Changing a nanobody against Beta/Gamma crystallin

The target was Beta/Gamma crystallin from Streptomycetaceae.

Target sequence: MRIRTRRLTAGLFSAALVGSALAIAPTAQAQAPAAAASCYDFAIPYTKDAGDVDLPVGRLFSTSTACADINIKPNTNRYIKVCFETQGRLDCQANYTLAYAGQWNTIATNVRDGALFVFSFRSDARSTGSWAA

Starting nanobody, numbered sequentially along its chain: QVQLQESGGGLVQAGGSLRLSCAASGNFYFTDFYGWYRQAPGKEREFVAGIYYNGSTEYADSVKGRFTISRDNAKNTVYLQMNSLKPEDTAVYYCAVRAYLRDSSGRLKPYWGQGTQVTVSS

Predicted structure:
């Protein structure tokens, strides 16, 4: 009698377009509805090890056409800023933003596509979460 | 344009294994990131595993130790080896790529595959 319950999942291919996840929650994020929905669909998890303040270490992240902003959703509250790389230099935001756990936080707004950056954490404590840029 | 061709989905008993493949083709310099995402009925799409050009990987907690992502840069192909499958792994699995297009002036563009069904029976 188990076969019937497994078939129901196959019928949901067309329902994937109903993935209301696109307009999930009103957040503190200041973004256009279509851009915000597209942006968070490409969220990537991160692990920043204890002892590191930069994310990532030894390389750079890049912004994409999916997001107008640089966003992060940490699992614990963190003070975070963005540092942009141009021509071998890192230029950091002057102030940290408090990123609240469990929700999307915009750290930098109106960023060019293809901009190279790192997140810089005030604390070197281990942090996990997701980012979208 | 980038095209993603997914393969390897199907029906498998709990405890079994499947290997998903996703081949990228099109007018691009290289792929920065491949990811596998999945969407179960009535749920939001969720991240499963990802791999950067330099080989760095990320996994969702629910699949760590059971799934392994790898890439073959010469073939522009990403693989997801799925072992010890559970009924909770039942979903449509989507390949995603972030690629630098030859005609985008260094812009990084994300693309989705069409998805492949994975069904794990108990």
């Amino acid at each position: 009698m188990r076969i019937r319950t497994r078939r129901l999942t196959a019928g949901l291919f067309s329902a994937a377009l109903v993935g209301s996840a696109l307009a999930i929650a009103p957040t503190a994020q200041a973004q256009a509805p279509a851009a915000a929905a597209s942006c968070y669909d490409f969220a990537i998890p991160y692990t920043k090890d204890a002892g590191d303040v930069d994310l990532p270490v030894g390389r750079l992240f890049s912004t994409s056409t999916a997001c107008a902003d640089i966003n992060i959703k940490p699992n614990t509250n963190r003070y975070i800023k963005v540092c942009f790389e141009t021509q071998g230099r890192l230029d950091c935001q002057a102030n940290y933003t408090l990123a609240y756990a469990g929700q999307w936080n915009t750290i930098a707004t109106n960023v060019r596509d293809g901009a190279l950056f790192v997140f810089s954490f005030r604390s070197d404590a281990r942090s996990t979460g997701s980012w979208a840029a | 344009q980038v095209q993603l061709q997914e393969s390897g989905g199907g029906l498998v008993q709990a405890g079994g294994s499947l290997r998903l493949s996703c081949a990228a083709s099109g007018n691009f310099y290289f792929t920065d990131f491949y990811g596998w995402y999945r969407q179960a009925p009535g749920k939001e799409r969720e991240f499963v595993a990802g791999i950067y050009y330099n080989g760095s990987t990320e996994y969702a907690d629910s699949v760590k130790g059971r799934f392994t992502i790898s890439r073959d840069n010469a073939k522009n192909t990403v693989y997801l080896q799925m072992n010890s499958l559970k009924p909770e792994d039942t979903a449509v699995y989507y390949c995603a790529v972030r690629a630098y297009l030859r005609d985008s002036s260094g812009r990084l563009k994300p693309y989705w595959g069409q998805g492949t069904q994975v069904t794990v029976s108990s």

All structures and all gains or losses in binding were computed predictions, and none was checked by experiment.

The first mutant, Y52L+Y100W+R107Q+Y111G, underperformed its parent, the starting nanobody, in silico. In the parent, Y52 lay against target R59, Y100 hydrogen-bonded to target S62, R107 rested on target T65 and D113, and Y111 grazed target F42. The mutant could not be placed reliably on the target, and no single change could be blamed.

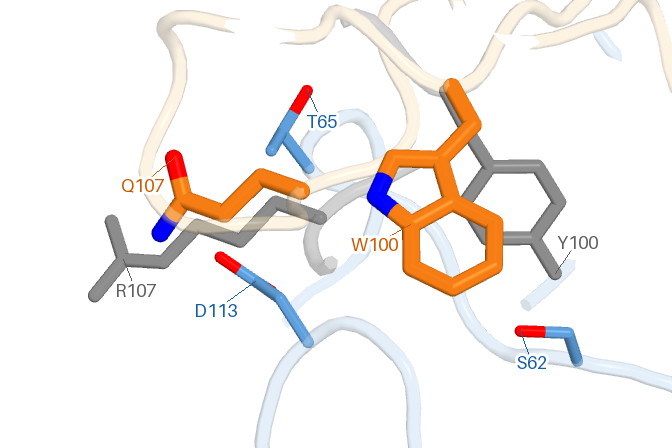
Y100W and R107Q are overlaid on the parent's pose near target S62, T65 and D113, with old side chains gray, new ones orange and target residues blue. Only one of the repeated predictions is pictured each time, with dashes for its possible hydrogen bonds; the text follows the consensus of the predictions, so the two can differ.

Y52D+A96F+R98W+P110L also underperformed. In the parent's CDR3 loop, A96 and P110 sat against target F42, while R98 hydrogen-bonded to the backbone of target S62. Bulkier side chains may have crowded this patch, although the modelled complex was too uncertain to show it.

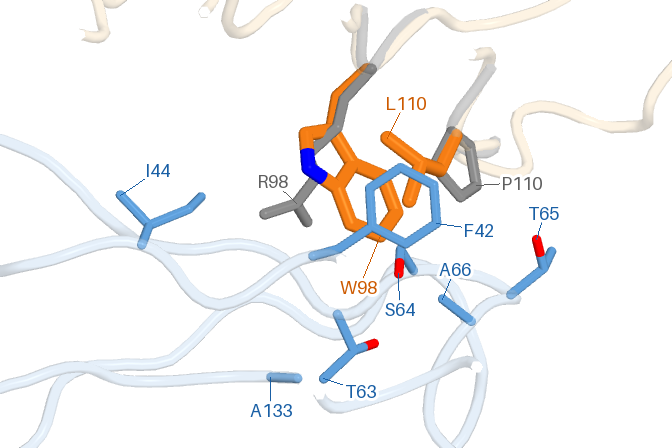
R98W and P110L are overlaid on the parent's pose near target F42, S64 and A66.

F33Y, in CDR1, underperformed in silico. The parent's phenylalanine packed against target I44. Tyrosine adds only a hydroxyl, which may have been costly to bury beside that nonpolar side chain, but no dependable model supported an explanation.

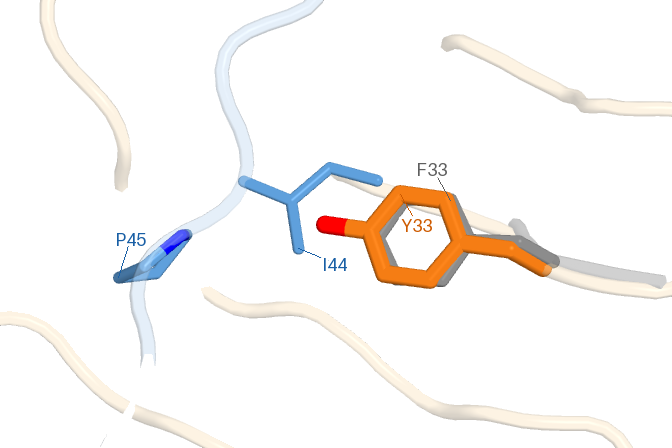
F33Y is shown beside target I44 and P45.

N54E, in CDR2, outperformed the parent in silico. Asparagine had only brushed target R59, whereas the longer, negatively charged glutamate lay against it and formed a salt bridge, a plausible source of the gain. The nanobody also shifted, so that Y52 hydrogen-bonded to target W131, R98 met target F42 and L108 met target S62. This mutant became the parent.

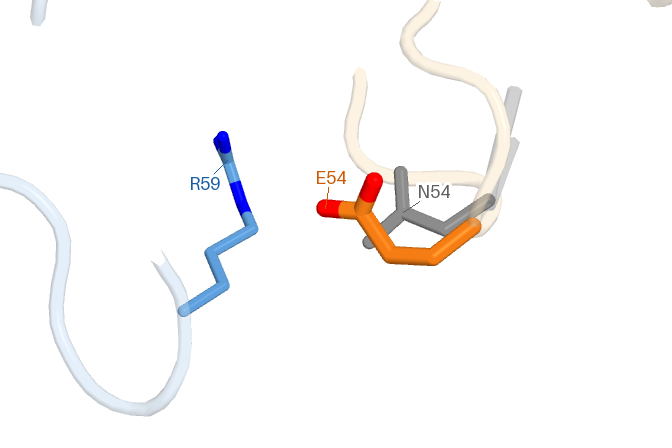
N54E is shown beside target R59.

Y52I+E58Q+V97M+K109T underperformed by a wide margin. The parent's Y52 had contacted target R59, F61 and W131, and its E58 had hydrogen-bonded to target T47. Its K109 leaned on target T65, while V97 scarcely reached target F42. Losing the tyrosine's ring and hydroxyl may have mattered, but the new contacts could not be established.

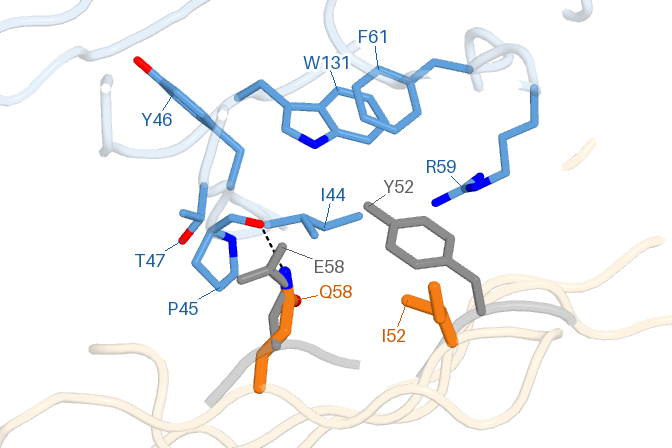
E58Q and Y52I are shown with target P45, T47, R59, F61 and W131.

With L108N alone, the nanobody underperformed. This CDR3 leucine had packed against target S62 and S64. Asparagine traded that packing for a hydrogen bond to target S62 and kept the backbone pairing with target T65. As the pose moved, binder R98 gained a hydrogen bond to the backbone of target A133, and binder Y52 lost its bond to target W131. The new bonds apparently did not repay the losses.

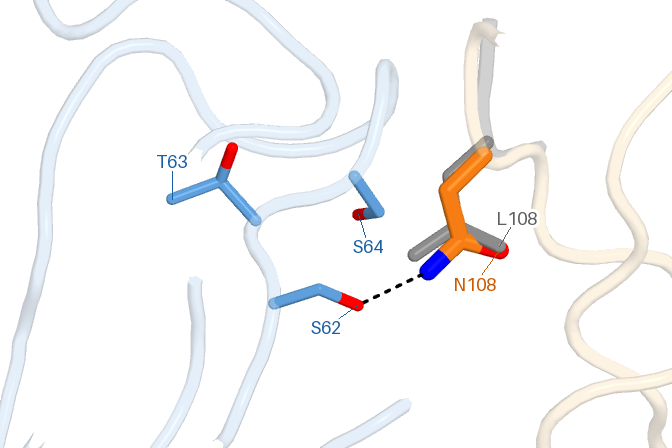
L108N is shown near target S62, T63 and S64, with the parent overlaid on the new pose.

E58T+Y100F+L108N+P110N outperformed the parent in silico. Binder T58 hydrogen-bonded to the backbone of target P45, replacing glutamate's bonds to target T47. Lacking a hydroxyl, binder F100 left target S62 and settled against target G114. Binder N108 bonded to target S62 and now also to the backbone of target T63, while binder N110 kept contact with target F42 but not A66.

In the shifted pose, binder D32 gained a salt bridge to target R59 and a hydrogen bond to target S62, and binder Y37 packed against target F42. Binder Y52 lost its hydrogen bond to target W131, and binder R107 its salt bridge to target D113. The accompanying changes may have let asparagine fit better at 108, but the credit belonged to the group. All four were carried forward alongside N54E.

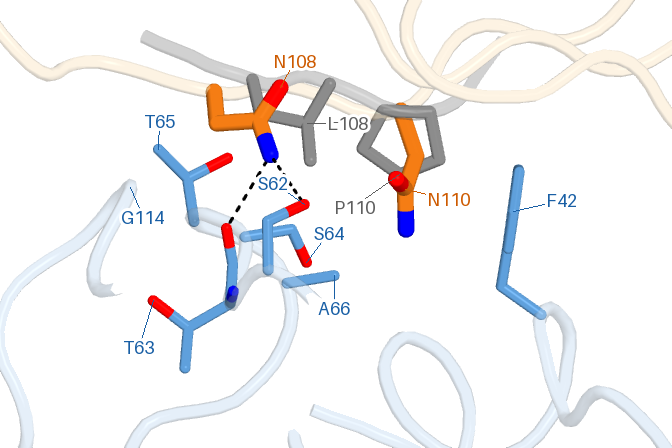
L108N and P110N are shown with target F42, S62, T63, T65 and A66.

Against this new parent, T58S+F100L+N108D+K109R underperformed heavily and gave no trustworthy pose. The original residues had contacted target P45, G114 and the stretch from S62 to T65. Aspartate resembles asparagine in shape, but its side chain cannot donate hydrogen bonds, which may have disrupted the bonding at target S62 and T63. The other changes could also have contributed.

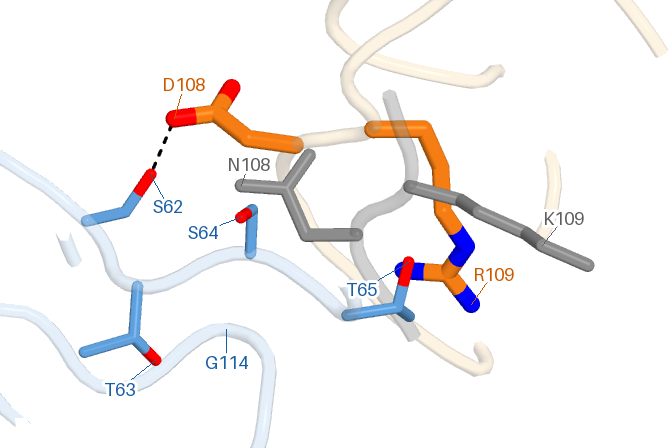
N108D and K109R are shown with target S62, T63, S64 and T65.

T58W underperformed by a large margin in silico. Tryptophan rested on target P45 but gave up threonine's hydrogen bond to its backbone. Elsewhere, binder D32 lost its bond to target S62, and binder Y52 and F100 lost their packing against target W131 and G114, respectively. The large ring seemed to disturb the fit well beyond CDR2.

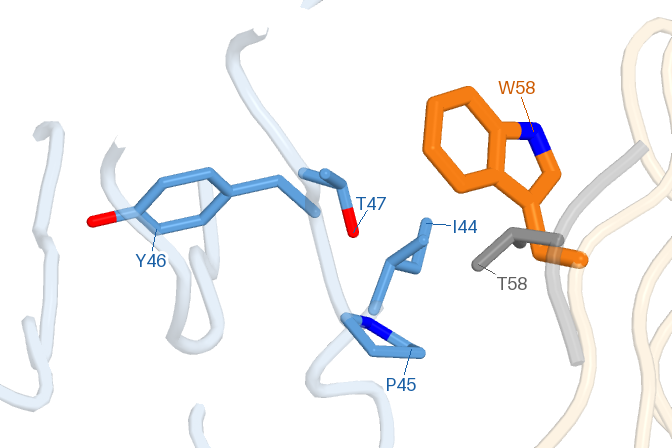
T58W is shown beside target I44, P45, Y46 and T47.

D32E+Y52D+E54D+G106T strongly underperformed. Binder D52 formed a salt bridge with target R59, but the bridges from positions 32 and 54 disappeared, as did the tyrosine's packing against target F61 and W131. Binder T106 made only glancing contact, and binder T58 and R98 lost hydrogen bonds to target P45 and S64, respectively. The placement of acidic groups appeared to matter more than total charge.

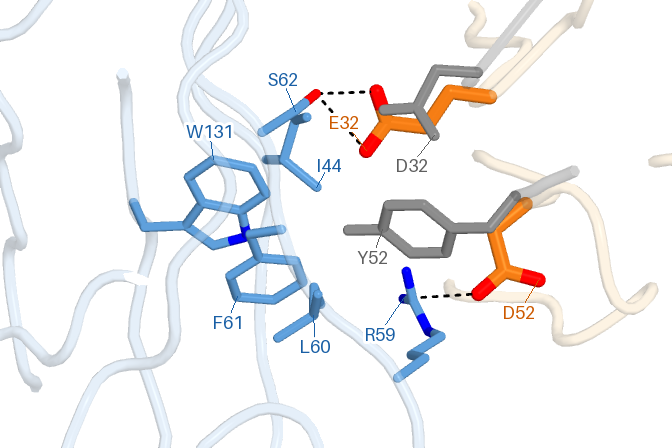
D32E and Y52D are shown with target R59, F61, S62 and W131.

The mutant E54R+R98K+R107L+Y111W also greatly underperformed. It put a positive charge where the parent's E54 had paired with target R59. It also replaced binder R98, which had hydrogen-bonded to target S64 and the backbones of target S62 and A133. Binder R107 and Y111 had made little or no contact. Repulsion and lost bonds were plausible causes, though the mutant's position remained unresolved.

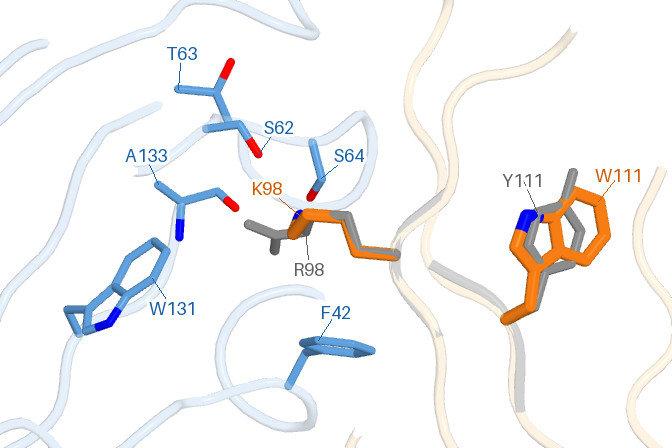
R98K and Y111W are overlaid on the parent's pose near target F42, S62, S64 and A133.

E54N+T58E+F100Y+N108L, which restored the starting sequence except at 110, underperformed sharply in silico. Binder position 54 lost its salt bridge, and packing replaced the side-chain hydrogen bonds at 58 and 108. Binder Y100 bonded to target S62 again, while binder D32 no longer did. P110N alone evidently could not sustain the parent's advantage.

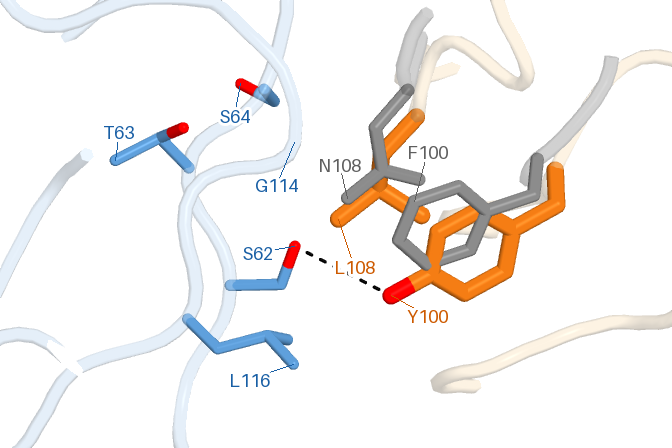
N108L and F100Y are shown with target S62, T63, S64 and G114.

Y52R+V97G+R98S+F100L underperformed severely. Arginine at binder position 52 may have repelled target R59, and serine at 98 was probably too short to reproduce the parent's hydrogen bonds. The ring that had met target G114 was also gone. Without a credible model of the complex, these explanations stayed tentative.

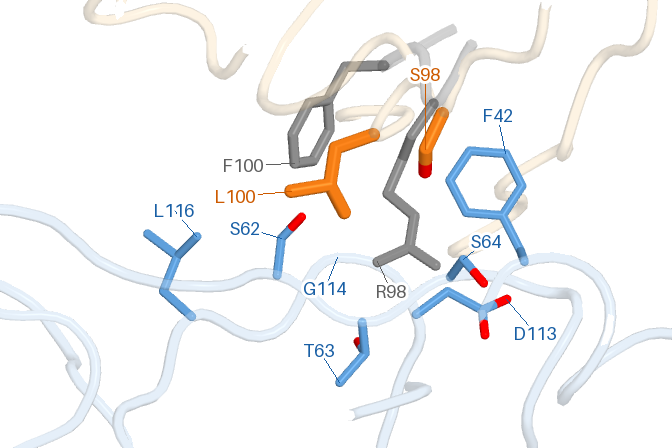
R98S and F100L are overlaid on the parent's pose near target F42, S62, S64 and G114.

The single change D32N underperformed by a wide margin. The parent's CDR1 aspartate had formed a salt bridge with target R59 and a hydrogen bond with target S62. The mutant's contacts were uncertain, but because asparagine is nearly the same size, the result suggested that the negative charge mattered.

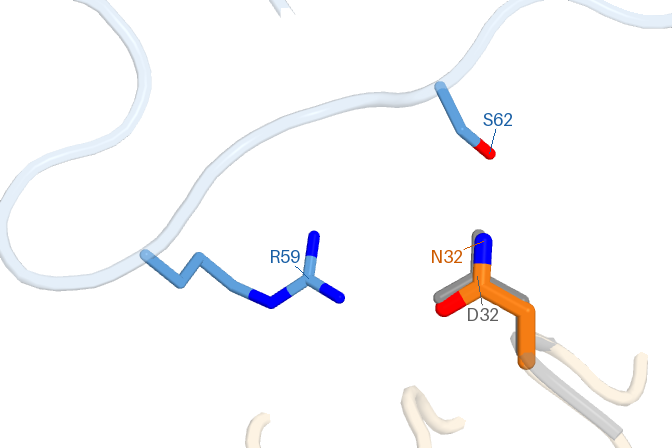
D32N is overlaid on the parent's pose near target R59 and S62.

N108L on its own heavily underperformed in silico and yielded no reliable placement. Leucine's side chain could not supply asparagine's hydrogen bonds to target S62 and the backbone of target T63. Yet leucine had been preferred in the earlier parent, so the value of asparagine apparently depended on the residues at binder positions 58, 100 and 110.

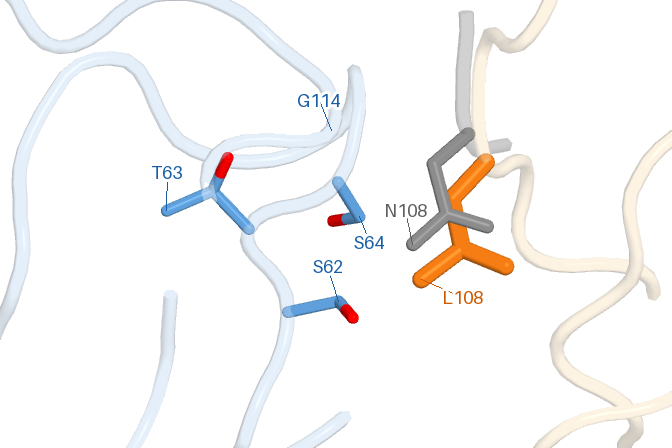
N108L is shown with target S62, T63, S64 and G114.

The best design overall was N54E+E58T+Y100F+L108N+P110N. It far outperformed the starting nanobody in silico, and its interface was predicted with moderate confidence.

Final sequence: QVQLQESGGGLVQAGGSLRLSCAASGNFYFTDFYGWYRQAPGKEREFVAGIYYEGSTTYADSVKGRFTISRDNAKNTVYLQMNSLKPEDTAVYYCAVRAFLRDSSGRNKNYWGQGTQVTVSS

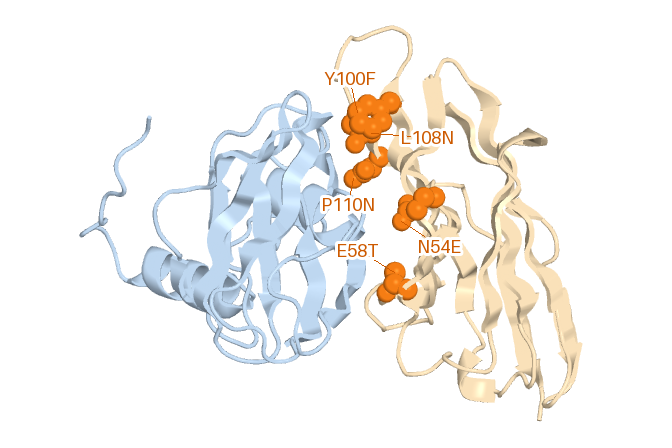
The final complex is shown with the target pale blue, the binder pale orange and the changed side chains as orange spheres.

The predictions favored a binder that met target R59 with aspartate at 32 and glutamate at 54, and that hydrogen-bonded along target S62 to T65 through arginine at 98 and asparagine at 108. That asparagine was favored in the company of binder T58, F100 and N110. Single changes supported the choices at 32, 54 and 108, and favored threonine over tryptophan at 58, whereas positions 52 and 98 were changed only in groups.

The favored packing placed binder Y52 against target R59, F61 and W131, and binder F33, Y37, F47, A96 and W112 over the largely nonpolar patch from target F42 to P45. The predictions argued against adding a hydroxyl at 33, removing the charge at 32 or putting a large ring at 58. Less directly, they disfavored positive charges near target R59 and replacements for binder Y52 or R98.